# Fitting a minibinder to the strand edge of a dynein light chain

The exposed edge of a β-sheet poses an awkward chemical problem. Its backbone amides and carbonyls are already satisfied by water, so a binder must replace those hydrogen bonds while fitting its side chains to the surrounding surface. On this target, a dynein light chain from Paramecium, the edge runs between a helix rich in polar and charged residues and a loop carrying aromatic rings.

The target sequence is: MSFDKLQPVIKQIDMSDEMQREVIEVSRQAIDKSSTDQQIASYIKDELRAKYHGTWHCIVGRNFGSYVTHETKHYIYFYIGQLAIMLFKTG

The starting design, a 75-residue minibinder, is: GSADITITRKTVEKDGKTYVLEATDDKNKPSANLRAYEKGDTDPENDIAGVVYDKKGLTKDEAFAIFKEAVKLMQ

The two are predicted to dock like this:
Amino acid sequence: MSFDKLQPVIKQIDMSDEMQREVIEVSRQAIDKSSTDQQIASYIKDELRAKYHGTWHCIVGRNFGSYVTHETKHYIYFYIGQLAIMLFKTG
Amino acid sequence: GSADITITRKTVEKDGKTYVLEATDDKNKPSANLRAYEKGDTDPENDIAGVVYDKKGLTKDEAFAIFKEAVKLMQ
Repeated sequence: MSFDKLQPVIKQIDMSDEMQREVIEVSRQAIDKSSTDQQIASYIKDELRAKYHGTWHCIVGRNFGSYVTHETKHYIYFYIGQLAIMLFKTG
Repeated sequence: GSADITITRKTVEKDGKTYVLEATDDKNKPSANLRAYEKGDTDPENDIAGVVYDKKGLTKDEAFAIFKEAVKLMQ
């Protein structure tokens, strides 16, 4: 399944515009290269940790509900197609 | 080795279905993983969600709490 041409739908965000663009691009790459939701989550987290440092956490799924747990300026919850992605930093 | 890996499972009930939250924690890695799946369907392609968290930023109990809420709020 390829999501590389779909527009993201941002549900909740507290993140700089530049970081938002990077997260979306990394997420497209993760979806393209991975077979499972857990693999997608790991790819995104590893790339964000490498670039921005800190402690990052990622949830990827199709029907999980949103909840509010985030660090200031480092939270995004969005969809690419039917895939929901939540990424946030705690330190 | 397998002696370095701890697997912890908890369940969540939603709308008459049982979901398994399965944490896999390799003591030699800085991150741990969770999978959420419907009980009885362990094929990873059918997972409800996958999670990775940094162990320096969240404890296992905190990760389970977050994930339980994500499943309970599922449409």

Nothing here is measured in a lab: every structure and every effect is a computed prediction.

In the starting model, the binder's fourth strand lies along the edge, with the backbones of I48, G50, V52 and D54 bonding to target R62, V60, C58 and W56, respectively. Its third strand reaches the target helix at Q38 and K45, while its own helix rests on the target loop around F64 and Y67. Each candidate is built from, and compared with, the best design so far, called the template. Substitutions always refer to the binder.

## 1. D47->N/G57->Y

The D47->N/G57->Y candidate is predicted to be a far weaker binder than the template. Both positions sit in loops, where D47 grazes target D37 and the G57 backbone hydrogen-bonds to target T90. The candidate has no reliable docked structure, and this pairing cannot separate the lost charge from the added ring.

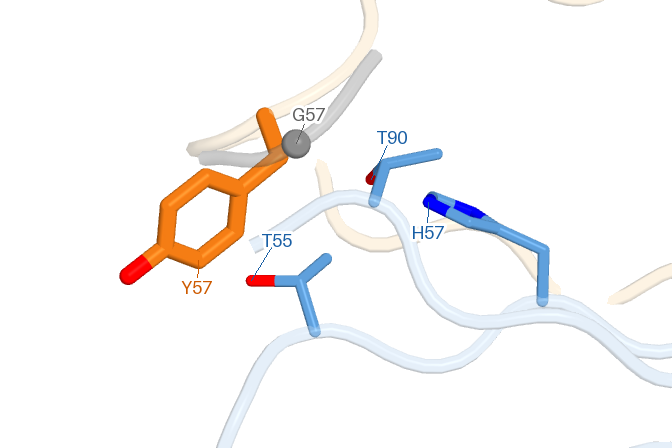
G57->Y is shown with the old residue in gray, the new side chain in orange, and target T55, H57 and T90 in blue. Each close-up shows one of several predicted models, with close polar atoms joined by dashes; the text goes by what most predictions agree on, which may be fewer bonds.

## 2. G57->S

With G57->S alone, the binder ends up binding far worse in the prediction. The model can no longer place it with confidence, although serine is a small addition. Glycine allows backbone angles that other residues resist, and the loop may need them to turn beside target T90.

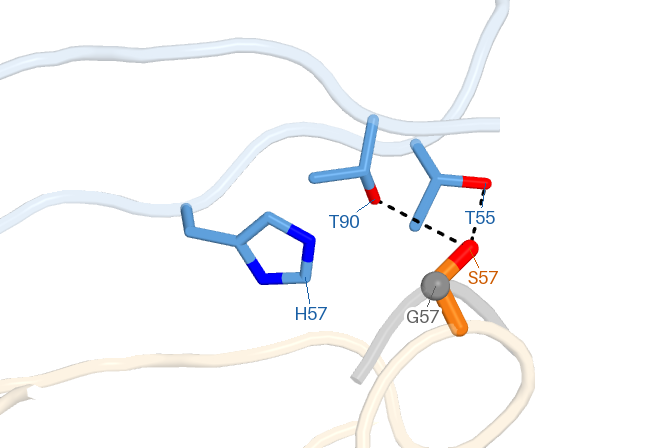
G57->S appears beside target T55, H57 and T90.

## 3. I48->W

Introducing I48->W sharply decreases the predicted affinity. In the template, I48 lies in the fourth strand and pairs through its backbone with target R62. No dependable complex emerges with tryptophan, whose broad ring may fit poorly in a space suited to isoleucine.

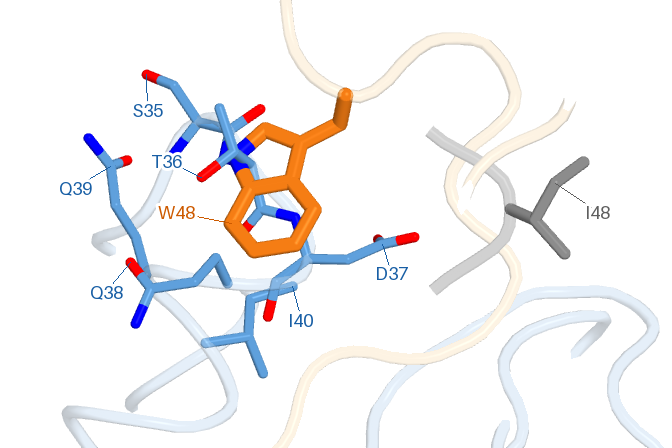
I48->W is laid onto the template's pose, near target T36, D37 and Q38.

## 4. L58->M/F67->R

For L58->M/F67->R, computed affinity falls relative to the template. The loop methionine keeps leucine's contact with target H57 and also reaches target F88. In the helix, F67 brushes target I59, and arginine skims both that residue and target F64.

Binder D54 gains a salt bridge to target R49, but binder A70 loses its packing against target F64 and its backbone bond to target G65. A charge beside this hydrophobic patch may shift the helix, though neither substitution is tested alone.

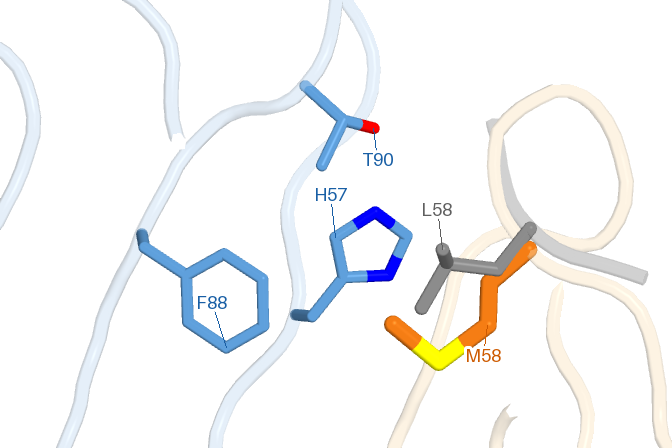
L58->M is drawn with target H57, F88 and T90.

## 5. D47->P

The D47->P candidate is modelled to bind far less strongly than the template. Aspartate's glancing contact with target D37 hardly explains so large a loss, and the new binding arrangement is uncertain. Proline removes a backbone NH and restricts the chain, which may distort the approach to the fourth strand.

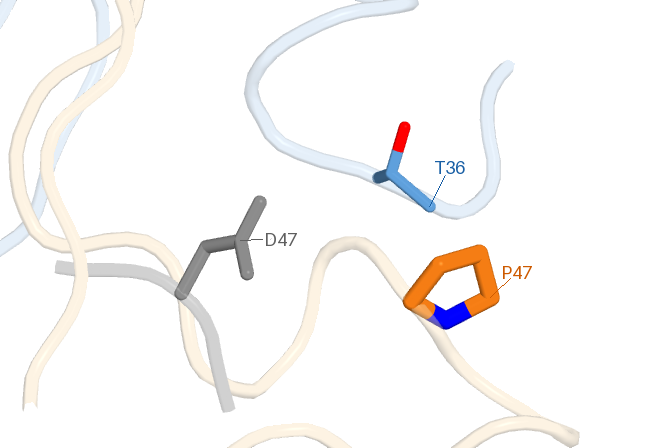
D47->P is overlaid on the template's pose beside target T36.

## 6. D54->F

For D54->F, predicted affinity is much lower than the template's. D54, on the fourth strand, forms a salt bridge with target K45, lies against target T55 and hydrogen-bonds to the backbone of target W56. Phenylalanine supplies neither the charge nor a side-chain acceptor, a likely reason that no convincing complex forms.

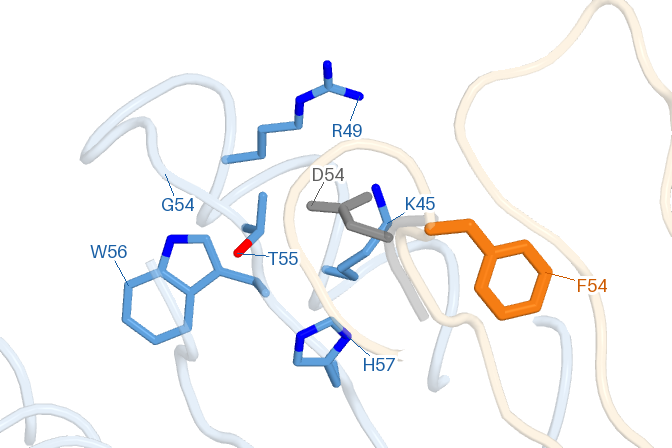
D54->F is placed on the template's pose among target K45, R49, T55 and W56.

## 7. G57->N/A70->G

Built from the same template, G57->N/A70->G is expected to be much the weaker binder. The original G57 bonds to target T90 and A70 sits against target F64, while the candidate's contacts cannot be trusted. Glycine could loosen the helix, but candidate 2 suggests that replacing G57 could account for the loss by itself.

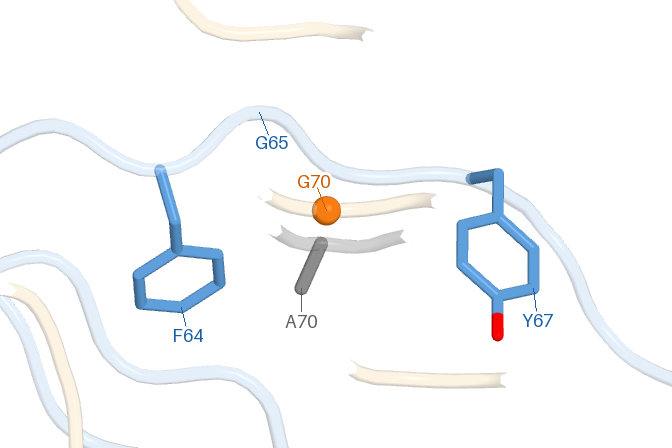
A70->G is shown with target F64, G65 and Y67.

## 8. I48->V

As for I48->V, the binder ends up with far worse predicted binding and no well-defined placement. Valine is just one carbon smaller and could make the same backbone bond to target R62, so the contacts do not explain this. Since both larger and smaller residues fare badly, isoleucine's particular shape may help position the strand.

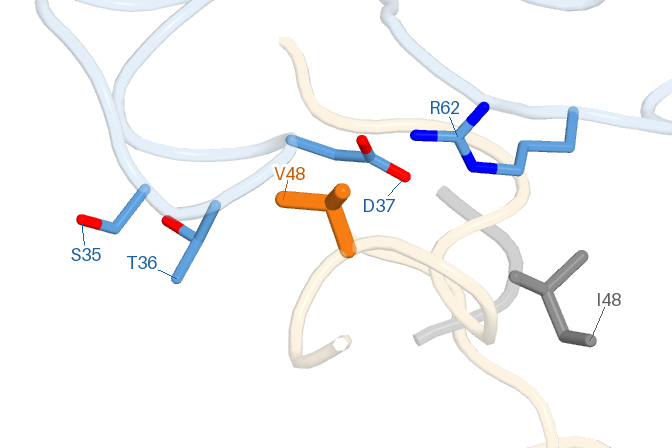
I48->V is superimposed on the template's pose near target T36, D37 and R62.

## 9. G57->D

Introducing G57->D greatly decreases the computed affinity. Aspartate settles against target T55, and the backbone bond to target T90 disappears. Binder V52 also leaves target A41 and K45, and binder S31 loses its bond to target K45, while binder E45 and I48 gain contacts along the target's R62–F64 loop. This suggests that a turn without glycine shifts the whole strand.

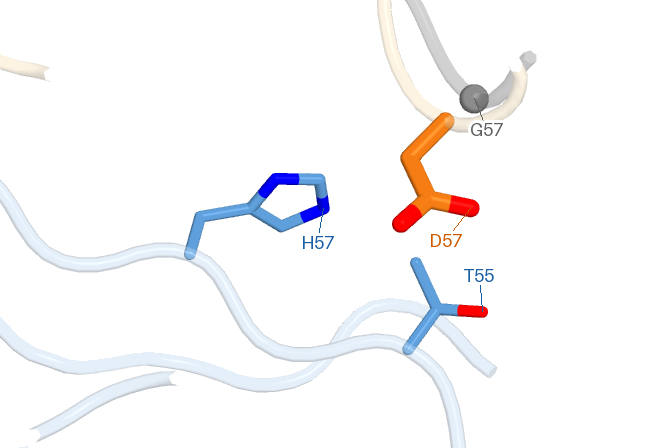
G57->D is shown near target T55 and H57, with the old binder laid onto the new pose.

## 10. A49->K/G50->M

For A49->K/G50->M, predicted affinity falls steeply. In the template's fourth strand, A49 lightly touches target residues including D37, I59 and F64, and G50 pairs with the backbone of target V60. The candidate cannot be docked reliably. Long side chains here probably hold the strands apart, though either could be responsible.

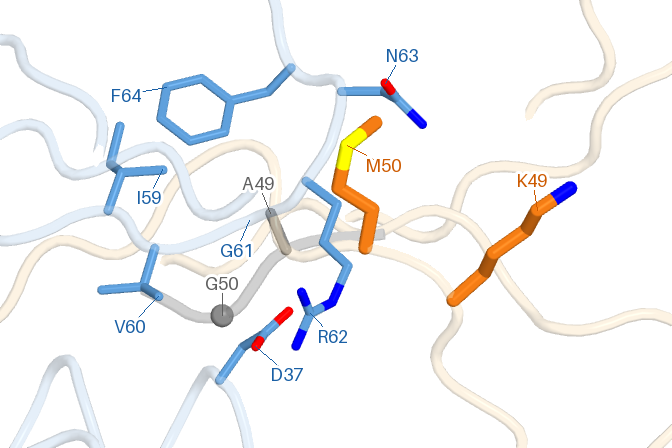
A49->K and G50->M are laid onto the template's pose among target D37, I59, V60 and F64.

## 11. I48->P

The I48->P candidate is predicted to bind far less strongly than the template. Where isoleucine pairs with target R62, proline gives no trustworthy arrangement. This again fits a need for isoleucine's shape, and proline's missing amide hydrogen also makes it a poor strand partner.

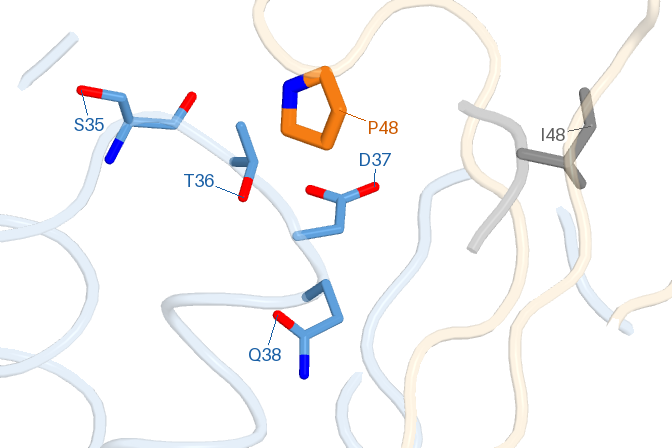
I48->P is overlaid on the template's pose beside target S35, T36, D37 and Q38.

## 12. Q75->T

For Q75->T, modelled affinity is similar to the template's. The binder's terminal residue gives up its backbone bond to target N63 and now only brushes it, while binder D54 gains a salt bridge to target R49. These changes may offset each other, or the chain end may contribute little. The starting design remains the template.

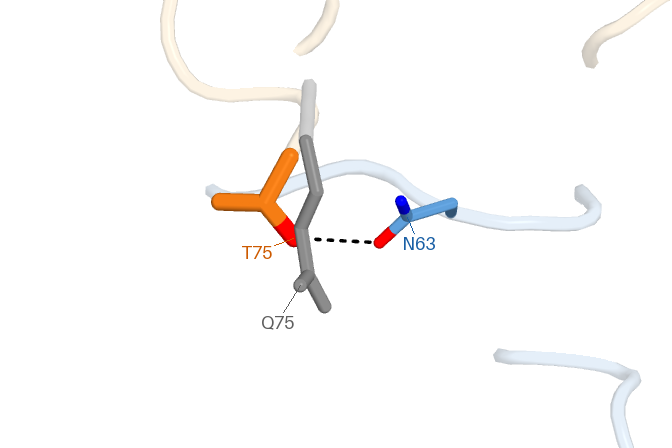
Q75->T appears next to target N63.

## 13. A70->I

The A70->I candidate is by far the weaker binder in the prediction. Alanine lets the binder helix lie against target F64, close enough for a backbone bond to target G65. Isoleucine yields no credible complex, possibly because its branched side chain is too bulky for that close approach.

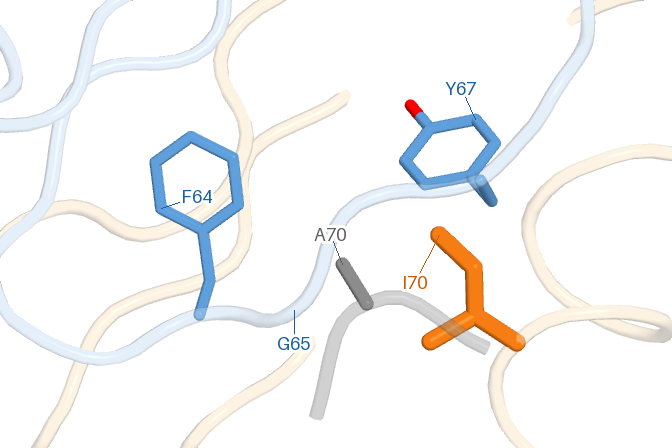
A70->I is placed on the template's pose against target F64, G65 and Y67.

## 14. L34->M

With L34->M, the binder ends up with better predicted binding. This third-strand position only grazes target Q38 before and after, so its own contacts do not explain the gain. Elsewhere, binder L58 now packs against target F88, which hints that flexible methionine lets the fold settle differently. L34->M is carried forward in the new template.

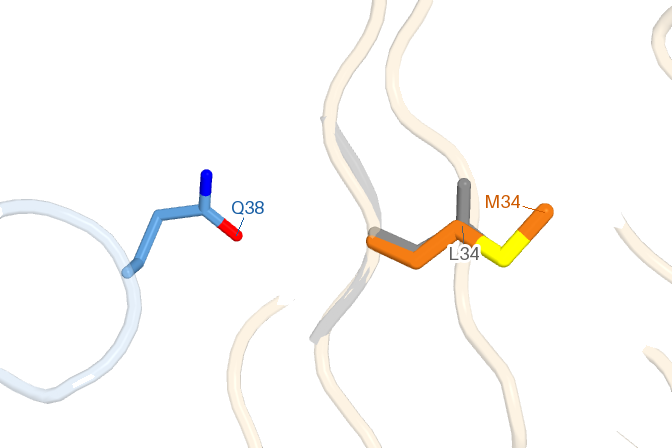
L34->M is drawn beside target Q38.

## 15. V52->S

Introducing V52->S increases the predicted affinity. Serine preserves valine's backbone pairing with target C58 and its contacts with target A41, S42 and K45, and adds a hydrogen bond to S42. Nearby, binder N33 bonds to target S42, while binder S31 and D54 gain contacts with target R49. A small hydroxyl side chain plausibly suits this polar helix face better than valine's methyl groups. V52->S joins L34->M in the template.

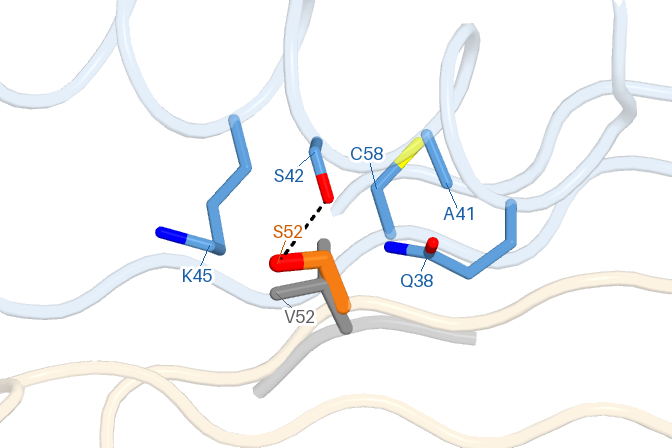
V52->S is shown among target A41, S42, K45 and C58.

## 16. L73->S

For L73->S, computed affinity stays about level. Leucine in the binder helix lies against target G65 and Y67, whereas serine leaves the ring and hydrogen-bonds to the G65 backbone. Binder L58 and E69 lose their packing with target F88 and Y67, respectively, and binder A70 loses its bond to target G65. The new polar contact may roughly repay these losses. The template keeps L73.

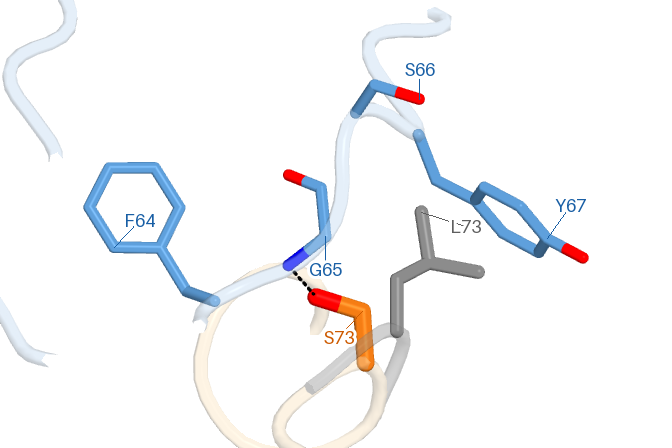
L73->S appears alongside target F64, G65, S66 and Y67.

## 17. Y53->Q/K56->N

The Y53->Q/K56->N candidate is expected to bind far less strongly than the template. Locally, contacts increase: glutamine in the strand stays against target H57 and hydrogen-bonds to it, and asparagine in the loop bonds to target T55, which lysine only skims.

However, binder N33 and S52 lose their bonds to target S42, and binder S31 loses its bond to target R49. The tyrosine ring may provide support that exposed hydrogen bonds cannot replace, but its role cannot be separated from lysine's.

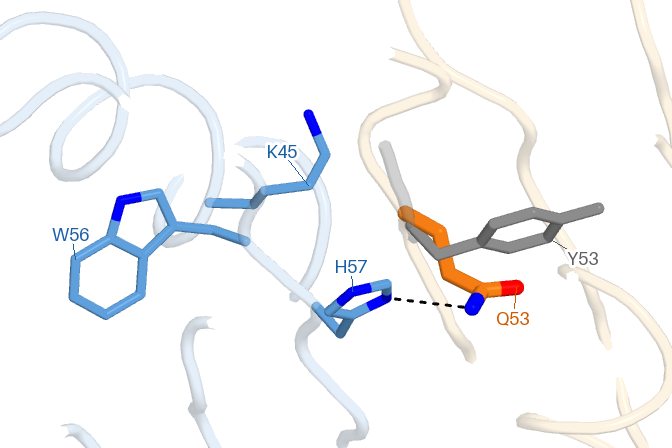
Y53->Q is drawn with target K45, W56 and H57.

## 18. V51->M

For V51->M, predicted affinity is similar to the template's. Either hydrophobic side chain reaches from the fourth strand to target I59. With methionine, binder N33 and S52 lose their bonds to target S42, and binder E69 leaves target Y67. The longer side chain may compensate through its fit against I59, but the template keeps V51.

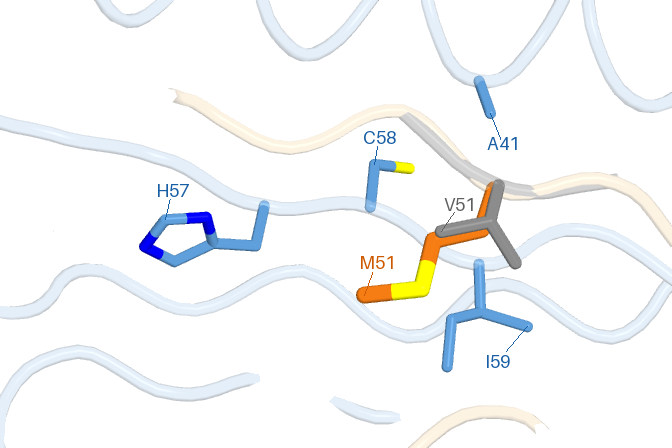
V51->M is shown near target A41, H57, C58 and I59.

## 19. V51->M/L73->S

Built from that template, V51->M/L73->S is predicted to be the stronger binder. As in the separate candidates, M51 rests on target I59 and S73 bonds to the backbone of target G65. New contacts appear elsewhere: binder R35 meets target Q38, and the backbones of binder A49 and I66 bond to target D37 and S66, respectively. The bonds to target S42 are lost, as is the pairing of binder I48 with target R62.

Neither substitution helps alone, so the gain seems to need both, perhaps because strand and helix resettle together. Both are kept.

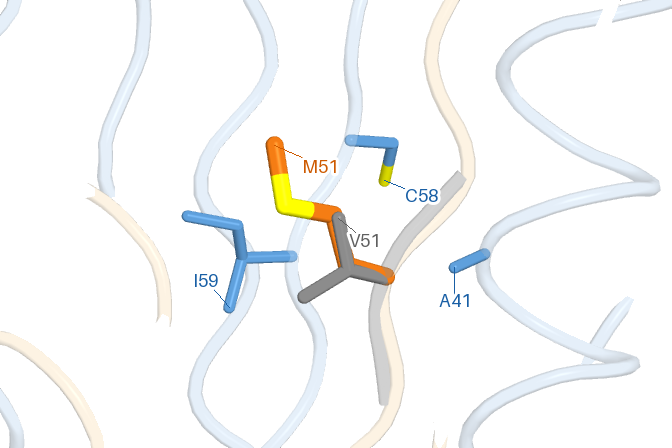
V51->M, one substitution of the pair, appears with target A41, C58 and I59.

## The resulting design

The best design overall is candidate 19, which carries L34->M/V51->M/V52->S/L73->S. Its interface is modelled with confidence, and it is predicted to bind far better than the starting design.

Its sequence is: GSADITITRKTVEKDGKTYVLEATDDKNKPSANMRAYEKGDTDPENDIAGMSYDKKGLTKDEAFAIFKEAVKSMQ

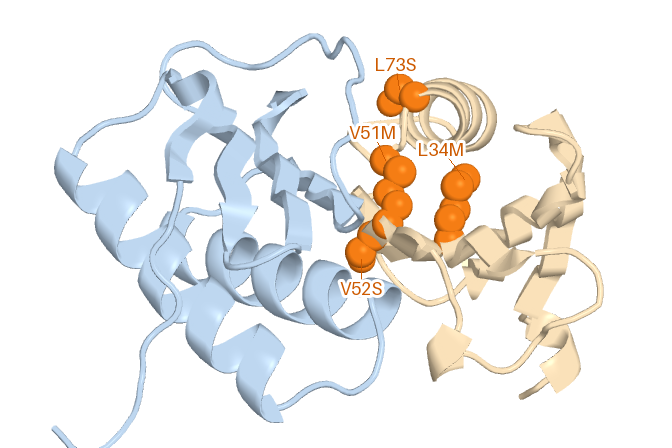
The whole final complex shows the target in pale blue and the binder in pale orange, with side chains that differ from the start as orange spheres.

## What this target wants from a binder

The predictions favor a strand held close to the target's edge, with binder positions 50, 52 and 54 pairing with target V60, C58 and W56. Toward the target helix, they favor polar side chains: serine at 52, aspartate at 54 for target K45 and R49, and hydrogen-bonding support from binder S31 and N33. The bond from S52 to target S42 appears dispensable, since the best design lacks it.

On the strand's other face, they favor a hydrophobic residue at 51 against target I59, and the best design retains Y53 and L58 against target H57. In the binder helix, small A70 fits against target F64, and F67 covers target I59. Serine at 73 and methionine at 51 improve predicted binding only as a pair, while methionine at 34 seems to help indirectly.

The predictions also favor keeping isoleucine at 48 and glycine at 57, where every replacement tried fares much worse. They argue against proline at 47, phenylalanine at 54 and branched bulk at 70. With less certainty, because the substitutions come in pairs, they disfavor long side chains at 49 and 50, arginine at 67, and amide side chains in place of Y53 and K56.